# A helical minibinder on a phage head-tail adaptor

The surface that the binder covered on its target, a phage head-tail adaptor, was a patch of strands bearing arginines and aromatic side chains, bordered by loops and a short stretch of helix. The 70-residue binder met it with its second and third helices and the loop between them.

Target sequence: MNIAAMRVRVTFQVNAVTVDRYGNHKSGWADYFSCWATVGTSSGSESTGVVINPEESLDFTCRYCSELAAVESTKYRIIAAGKTYNITYVNPMGYKHNSLKFNCKLEKSA

Starting binder: SQEEIKEFLLEKLEDAKEMIKQIKDPEVKEELLEILEDYMEMMEQSKDFIQIFDQAMDEIYEILEEYEQQ

Structure prediction before any mutation:
Amino acid sequence: MNIAAMRVRVTFQVNAVTVDRYGNHKSGWADYFSCWATVGTSSGSESTGVVINPEESLDFTCRYCSELAAVESTKYRIIAAGKTYNITYVNPMGYKHNSLKFNCKLEKSA
Amino acid sequence: SQEEIKEFLLEKLEDAKEMIKQIKDPEVKEELLEILEDYMEMMEQSKDFIQIFDQAMDEIYEILEEYEQQ
């Protein structure tokens, strides 16, 4: 039994565009799904001379369900530990559809 | 109804939780309780709650088999 896996609470948010009473388009993030995820570092390519900052690139592995399988990088993001992560790739992880892996990059505040 | 089926399956997971609490090995017990609670939370949010229930039982069984083989 391996107990070394790092577990974190994640909330997936979806971008929703609404039209207010004045006809203005408003964009906002709404909570979509919450679960516990296993955190891993995104392995960069082995590049000599490149500094890789693991805190900026994380993978979140979640258990499979159709709601999470519908997540994709353009309309969804992940909130974890007070930080916002942009999804760069969604990996369906293997042949049983038991888990989903989200490759993410930390969103920097403007 | 789907809500009645979901409640029934959640009750079955609560029964499993009580059985897991009787496990003597604290690392195995803690791991199984975390897994079970994570699955129960997912069942509340997902239309796939029957499939999630099956996955929960499969994962719990796999861990118990590994524990018994040691």
């Amino acid at each position: 039994m391996n107990i070394a896996a790092m577990r974190v609470r994640v909330t997936f948010q979806v971008n929703a565009v609404t039209v207010d009473r004045y006809g203005n388009h408003k964009s906002g993030w709404a909570d979509y799904f919450s679960c516990w995820a296993t955190v891993g570092t995104s392995s960069g390519s082995e590049s000599t001379g490149v500094v890789i900052n693991p805190e900026e690139s994380l993978d979140f592995t979640c258990r499979y369900c159709s709601e999470l399988a519908a997540v994709e990088s353009t309309k969804y993001r992940i909130i974890a530990a007070g930080k916002t992560y942009n999804i760069t790739y969604v990996n369906p992880m293997g042949y049983k559809h038991n888990s989903l892996k989200f490759n993410c990059k930390l969103e920097k505040s403007a | 109804s789907q809500e009645e089926i979901k409640e029934f399956l959640l009750e079955k997971l609560e029964d499993a939780k009580e059985m897991i609490k009787q496990i003597k090995d604290p690392e195995v017990k803690e791991e199984l309780l975390e897994i079970l609670e994570d699955y129960m939370e997912m069942m509340e949010q997902s239309k796939d709650f029957i499939q999630i229930f099956d996955q929960a039982m499969d994962e719990i069984y796999e861990i118990l088999e590994e524990y018994e083989q040691q």

All structures and outcomes here were computed, not measured, with each design judged at its predicted interface. Every variant was made from the running best and compared with it.

## Helix 2 and the target's strands

Y39W+Q45H+Q51G was predicted to impair binding severely. Binder Tyr39 had rested against target Arg63 and hydrogen-bonded to it, Gln45 had met target Phe33 and the backbone of Ser34, and Gln51 had only grazed target Tyr64. The variant could not be placed reliably on the target, leaving no new contacts to read and no single substitution to blame.

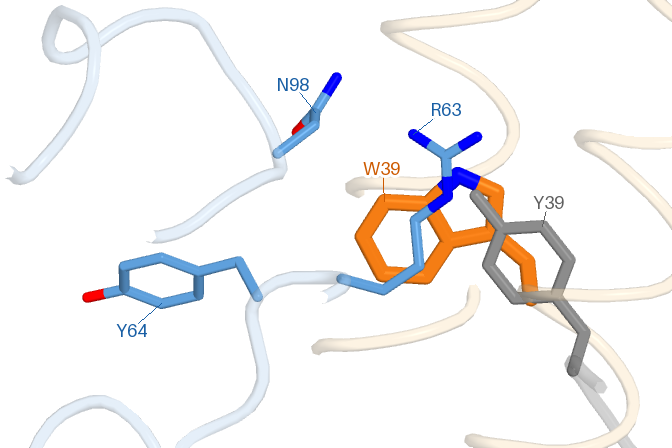
Y39W near target Arg63, Tyr64 and Asn98, with the old side chain gray, the new one orange and target residues blue. The close-ups each come from a single predicted structure, whose polar contacts are dashed; the text goes by what most predictions agree on, which may be fewer bonds.

M42I was also predicted to impair binding, though less drastically. Like the methionine, isoleucine lay against target Phe33, Arg63 and Cys65, but binder Ser46 lost its packing with Cys65, and Asp48 with Ser66. A stiff, branched side chain may fit here less well than flexible methionine, unsettling the adjacent loop.

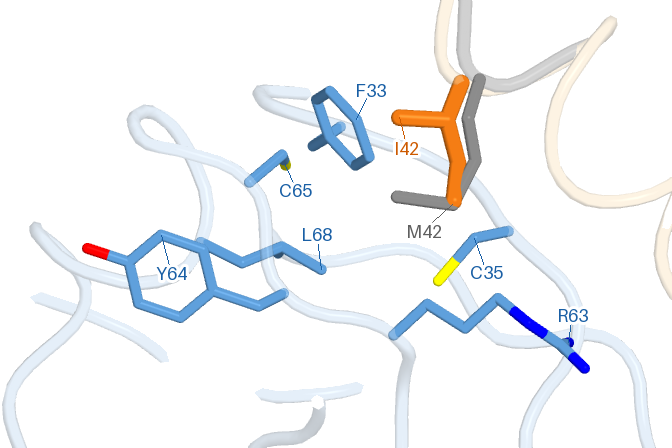
M42I among target Phe33, Cys35, Arg63 and Cys65.

V28R left predicted binding about the same. Neither valine nor arginine kept steady contact with the target, so the added charge had no lasting partner there. The starting design remained the running best.

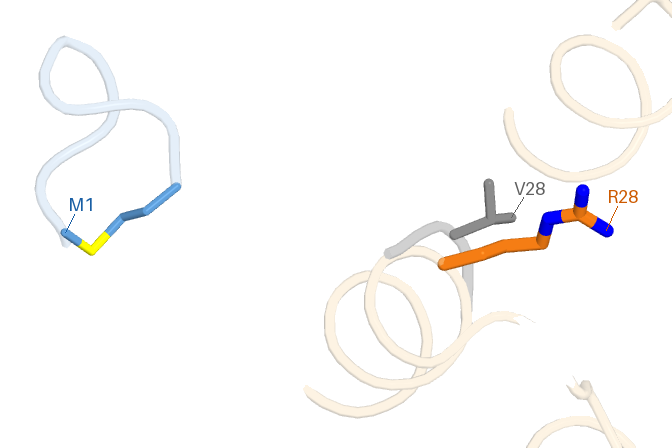
V28R with target Met1.

## Helix 3 and the rim of the interface

I63V was predicted to improve binding and became the running best. Neither side chain at binder position 63 held a steady target contact. Elsewhere, binder Ile52 settled against target Cys65 and Gln55 hydrogen-bonded to the backbone of Tyr64, while Ser46 left Cys65 and Asp48 loosened its hold on Ser66. The smaller side chain may have let helix 3 seat differently.

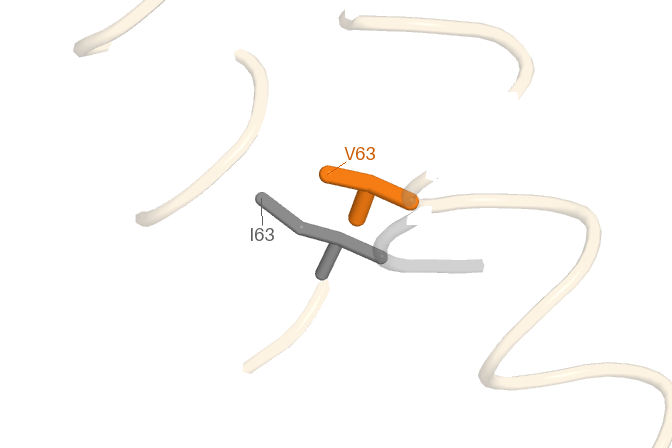
I63V, with no target residue close enough to draw.

With E41D, predicted binding hardly moved, and the substitution was not kept. Aspartate preserved the salt bridge that the binder's glutamate had made to target Arg9, suggesting that either acid had enough reach.

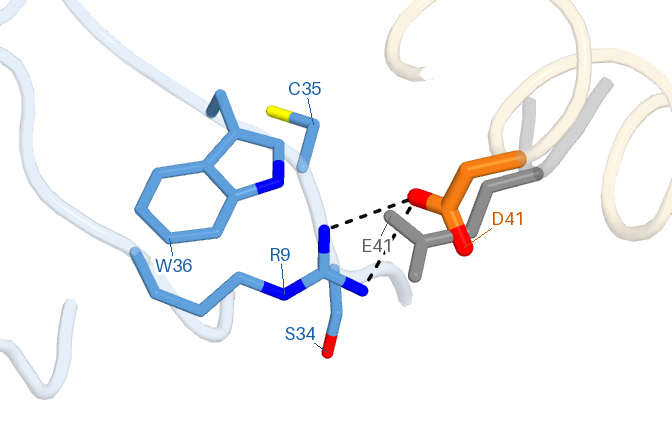
E41D beside target Arg9, Ser34 and Trp36.

E34L likewise made no appreciable difference to predicted binding and was set aside. Binder Glu34 had lain along target Arg7 and formed a salt bridge with it. Leucine gave up the charge but touched both Arg7 and Ala4, while binder Asp48 regained its hydrogen bond to the backbone of target Ser66 and neared the like-charged Glu67. These gains and losses may have cancelled.

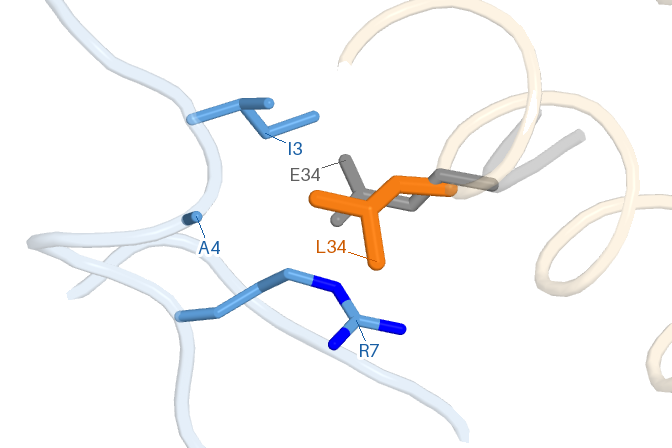
E34L near target Ile3, Ala4 and Arg7.

For E59P, the prediction was a drastic impairment of binding. Binder Glu59 had formed a salt bridge with target Arg63, and the variant found no dependable position on the target. Proline removes the charge and also lacks the backbone NH that a helix needs, so either the lost pairing or a distorted helix 3 could have been responsible.

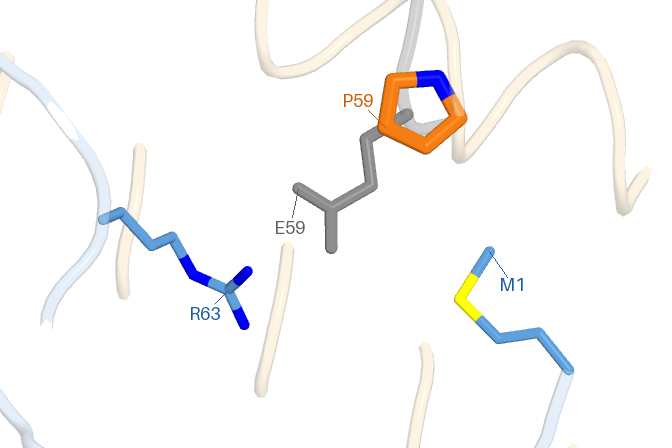
E59P with target Met1 and Arg63.

I52L was predicted to improve binding and joined I63V in the running best. Leucine kept isoleucine's contact with target Cys65. Around it, binder Met42 reached target Cys35 and Asp48 recovered its bond to the Ser66 backbone, though Asp48 also approached Glu67 and Gln55 lost its bond to Tyr64. Moving the branch one carbon outward probably allowed a closer fit around the cysteines.

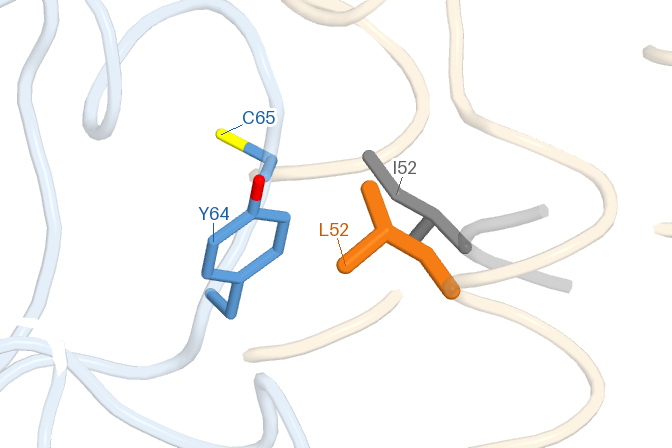
I52L against target Tyr64 and Cys65.

## Around target Arg63 and the binder's loop

Y39E+S46G+Q55L was predicted to impair binding greatly. Binder Tyr39 had engaged target Arg63, Ser46 had touched Cys65 and hydrogen-bonded to Glu67, and Gln55 had brushed Tyr64, His97 and Asn98. No trustworthy complex emerged. Glycine cannot make a side-chain hydrogen bond and may have slackened the loop, but its effect could not be separated from the others.

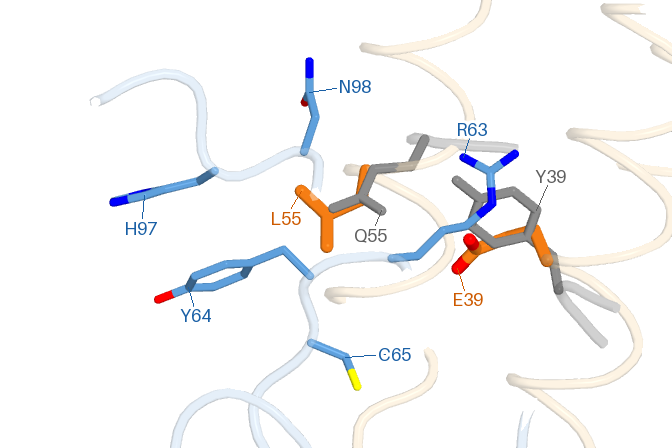
Q55L and Y39E near target Arg63, Tyr64, His97 and Asn98.

M42W+Q55M+E59Y also brought a large predicted impairment, and its placement on the target was uncertain. Binder Met42 had nestled among target Phe33, Cys35, Arg63 and Cys65, where tryptophan may be too bulky. Tyrosine could not replace the salt bridge from Glu59 to Arg63, while Gln55 had only light contacts to lose. The share of each substitution remained unknown.

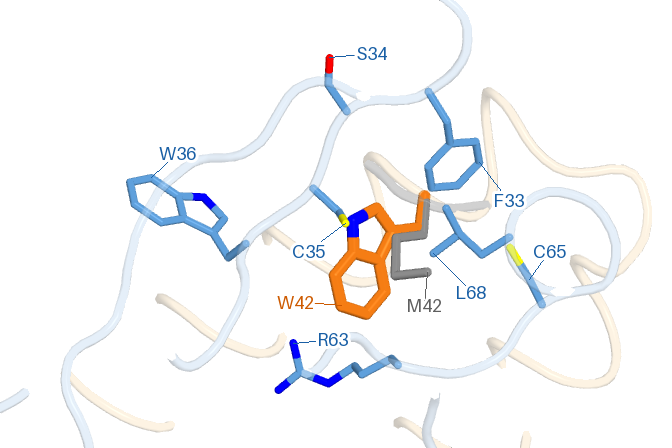
M42W, with the variant laid onto the earlier design's pose, among target Phe33, Cys35, Trp36, Arg63 and Cys65.

D38A+Y39E+K47I was predicted to impair binding heavily. Binder Asp38 had formed salt bridges with target Arg7 and Arg63 and leaned on Trp36, whereas alanine scarcely reached the arginines, and Glu34 also slipped off Arg7. Glu39 gained a salt bridge to Arg63, and Ile47 kept the lysine's hydrogen bond to target Glu67, which came from the binder's backbone. Losing Asp38 was a plausible cause, though not an isolated one, and the new acid next door did not rescue the variant.

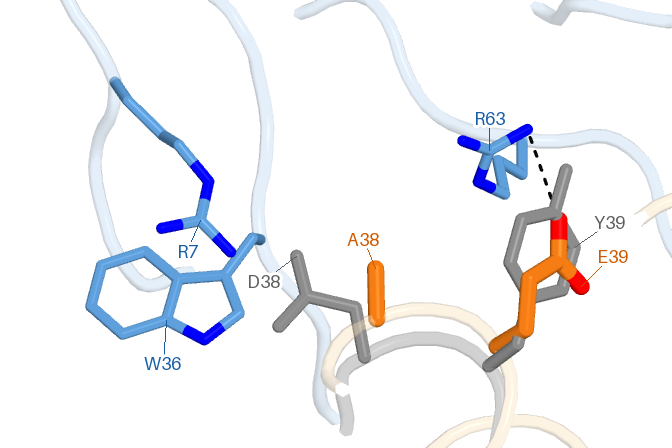
D38A and Y39E facing target Arg7, Trp36 and Arg63.

## Along the binder's helices

I35V had no clear effect on predicted binding and was not retained. Both side chains only skimmed target Arg63, so removing a methyl group probably cost little.

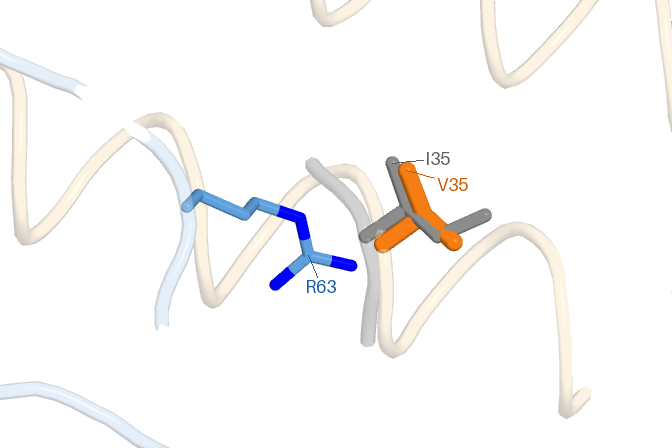
I35V near target Arg63.

Predicted binding was also essentially unchanged by F8Y, which was dropped. In the binder's first helix, neither phenylalanine nor tyrosine made sustained contact with the target.

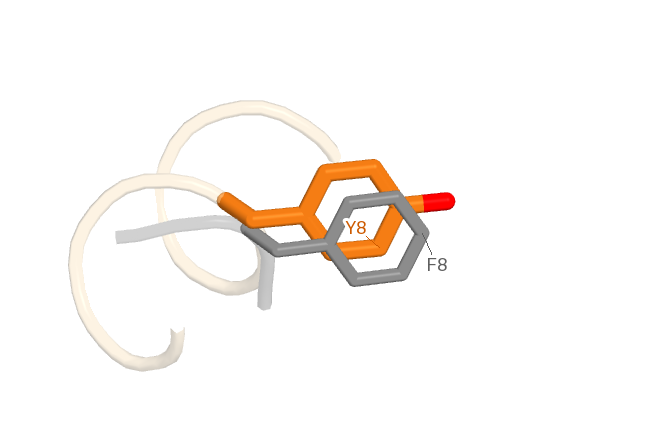
F8Y, with no target residue within drawing distance.

L36V+E41D+Q55N was predicted to improve binding, and all three substitutions entered the running best. Binder position 36 still had no steady target contact, Asp41 maintained the salt bridge to target Arg9, and Asn55 brushed only His97. Binder Ser46 gained a contact with target Phe33. E41D alone had been neutral in an earlier background, so the benefit may have come from the other substitutions or from the combination; the contacts did not settle which.

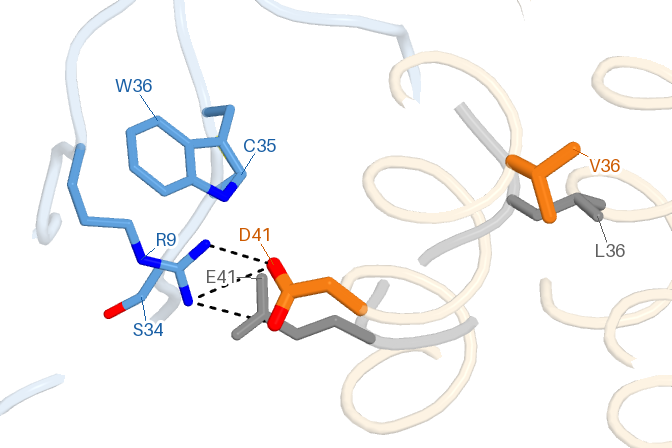
E41D and L36V, with target Arg9, Ser34 and Trp36.

Y39F neither improved nor impaired predicted binding noticeably and was left out. By then binder Tyr39 rested on target Arg63 without a hydrogen bond, and phenylalanine did the same. The hydroxyl appeared dispensable in this background, as fits an aromatic ring lying against arginine.

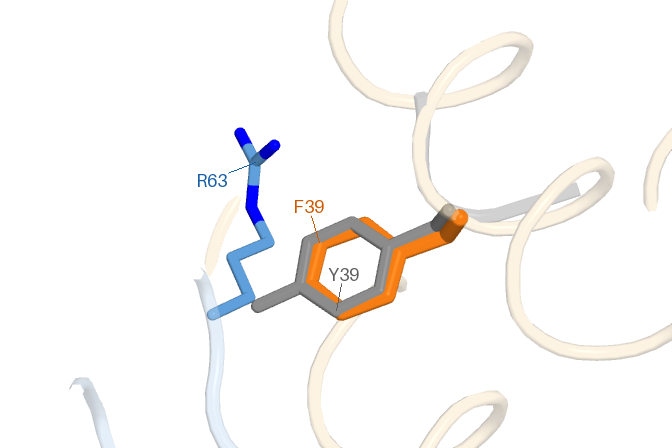
Y39F against target Arg63.

I60V left predicted binding much as it was and was not carried forward. Neither side chain at this position in the binder's third helix engaged the target steadily.

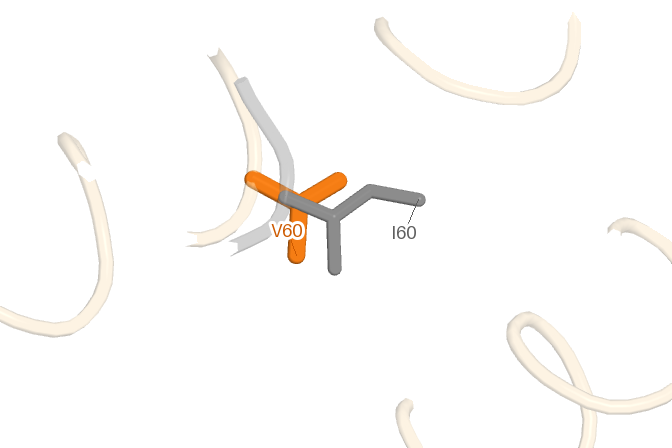
I60V, with no target residue near enough to show.

## The interface as a whole

The best design overall carried L36V+E41D+I52L+Q55N+I63V. It had a confidently modelled interface and was predicted to bind far better than the starting design.

Final binder: SQEEIKEFLLEKLEDAKEMIKQIKDPEVKEELLEIVEDYMDMMEQSKDFIQLFDNAMDEIYEVLEEYEQQ

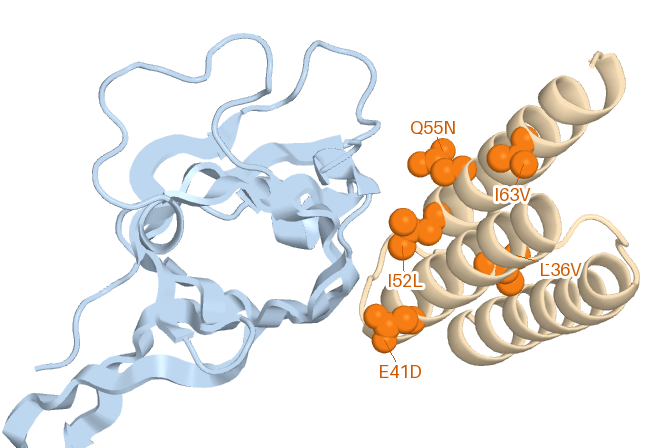
The final complex, with the target pale blue, the binder pale orange and the side chains that differ from the start as orange spheres.

The predictions favored acidic binder residues facing the target's arginines: Asp38 at Arg7 and Arg63, Glu59 at Arg63, and either aspartate or glutamate at position 41 opposite Arg9. Tyrosine or phenylalanine at binder position 39 suited Arg63, while position 34 accepted glutamate or leucine beside Arg7.

For the target's patch of Phe33, Cys35 and Cys65, they favored flexible Met42 and leucine at binder position 52, each over isoleucine. Polar contacts secured the edge, with binder Gln45 bonding to the backbone of target Ser34, Ser46 and the backbone of Lys47 to Glu67, and Asp48 to Ser66. Valine at binder position 63 helped the prediction, apparently indirectly, although similar trims at 35 and 60 did not.

The predictions argued against isoleucine at binder position 42 and proline at 59. Less certainly, since these changes came in groups, they warned against tryptophan at 39 or 42, glutamate at 39, glycine at 46, and removing the acids at 38 and 59.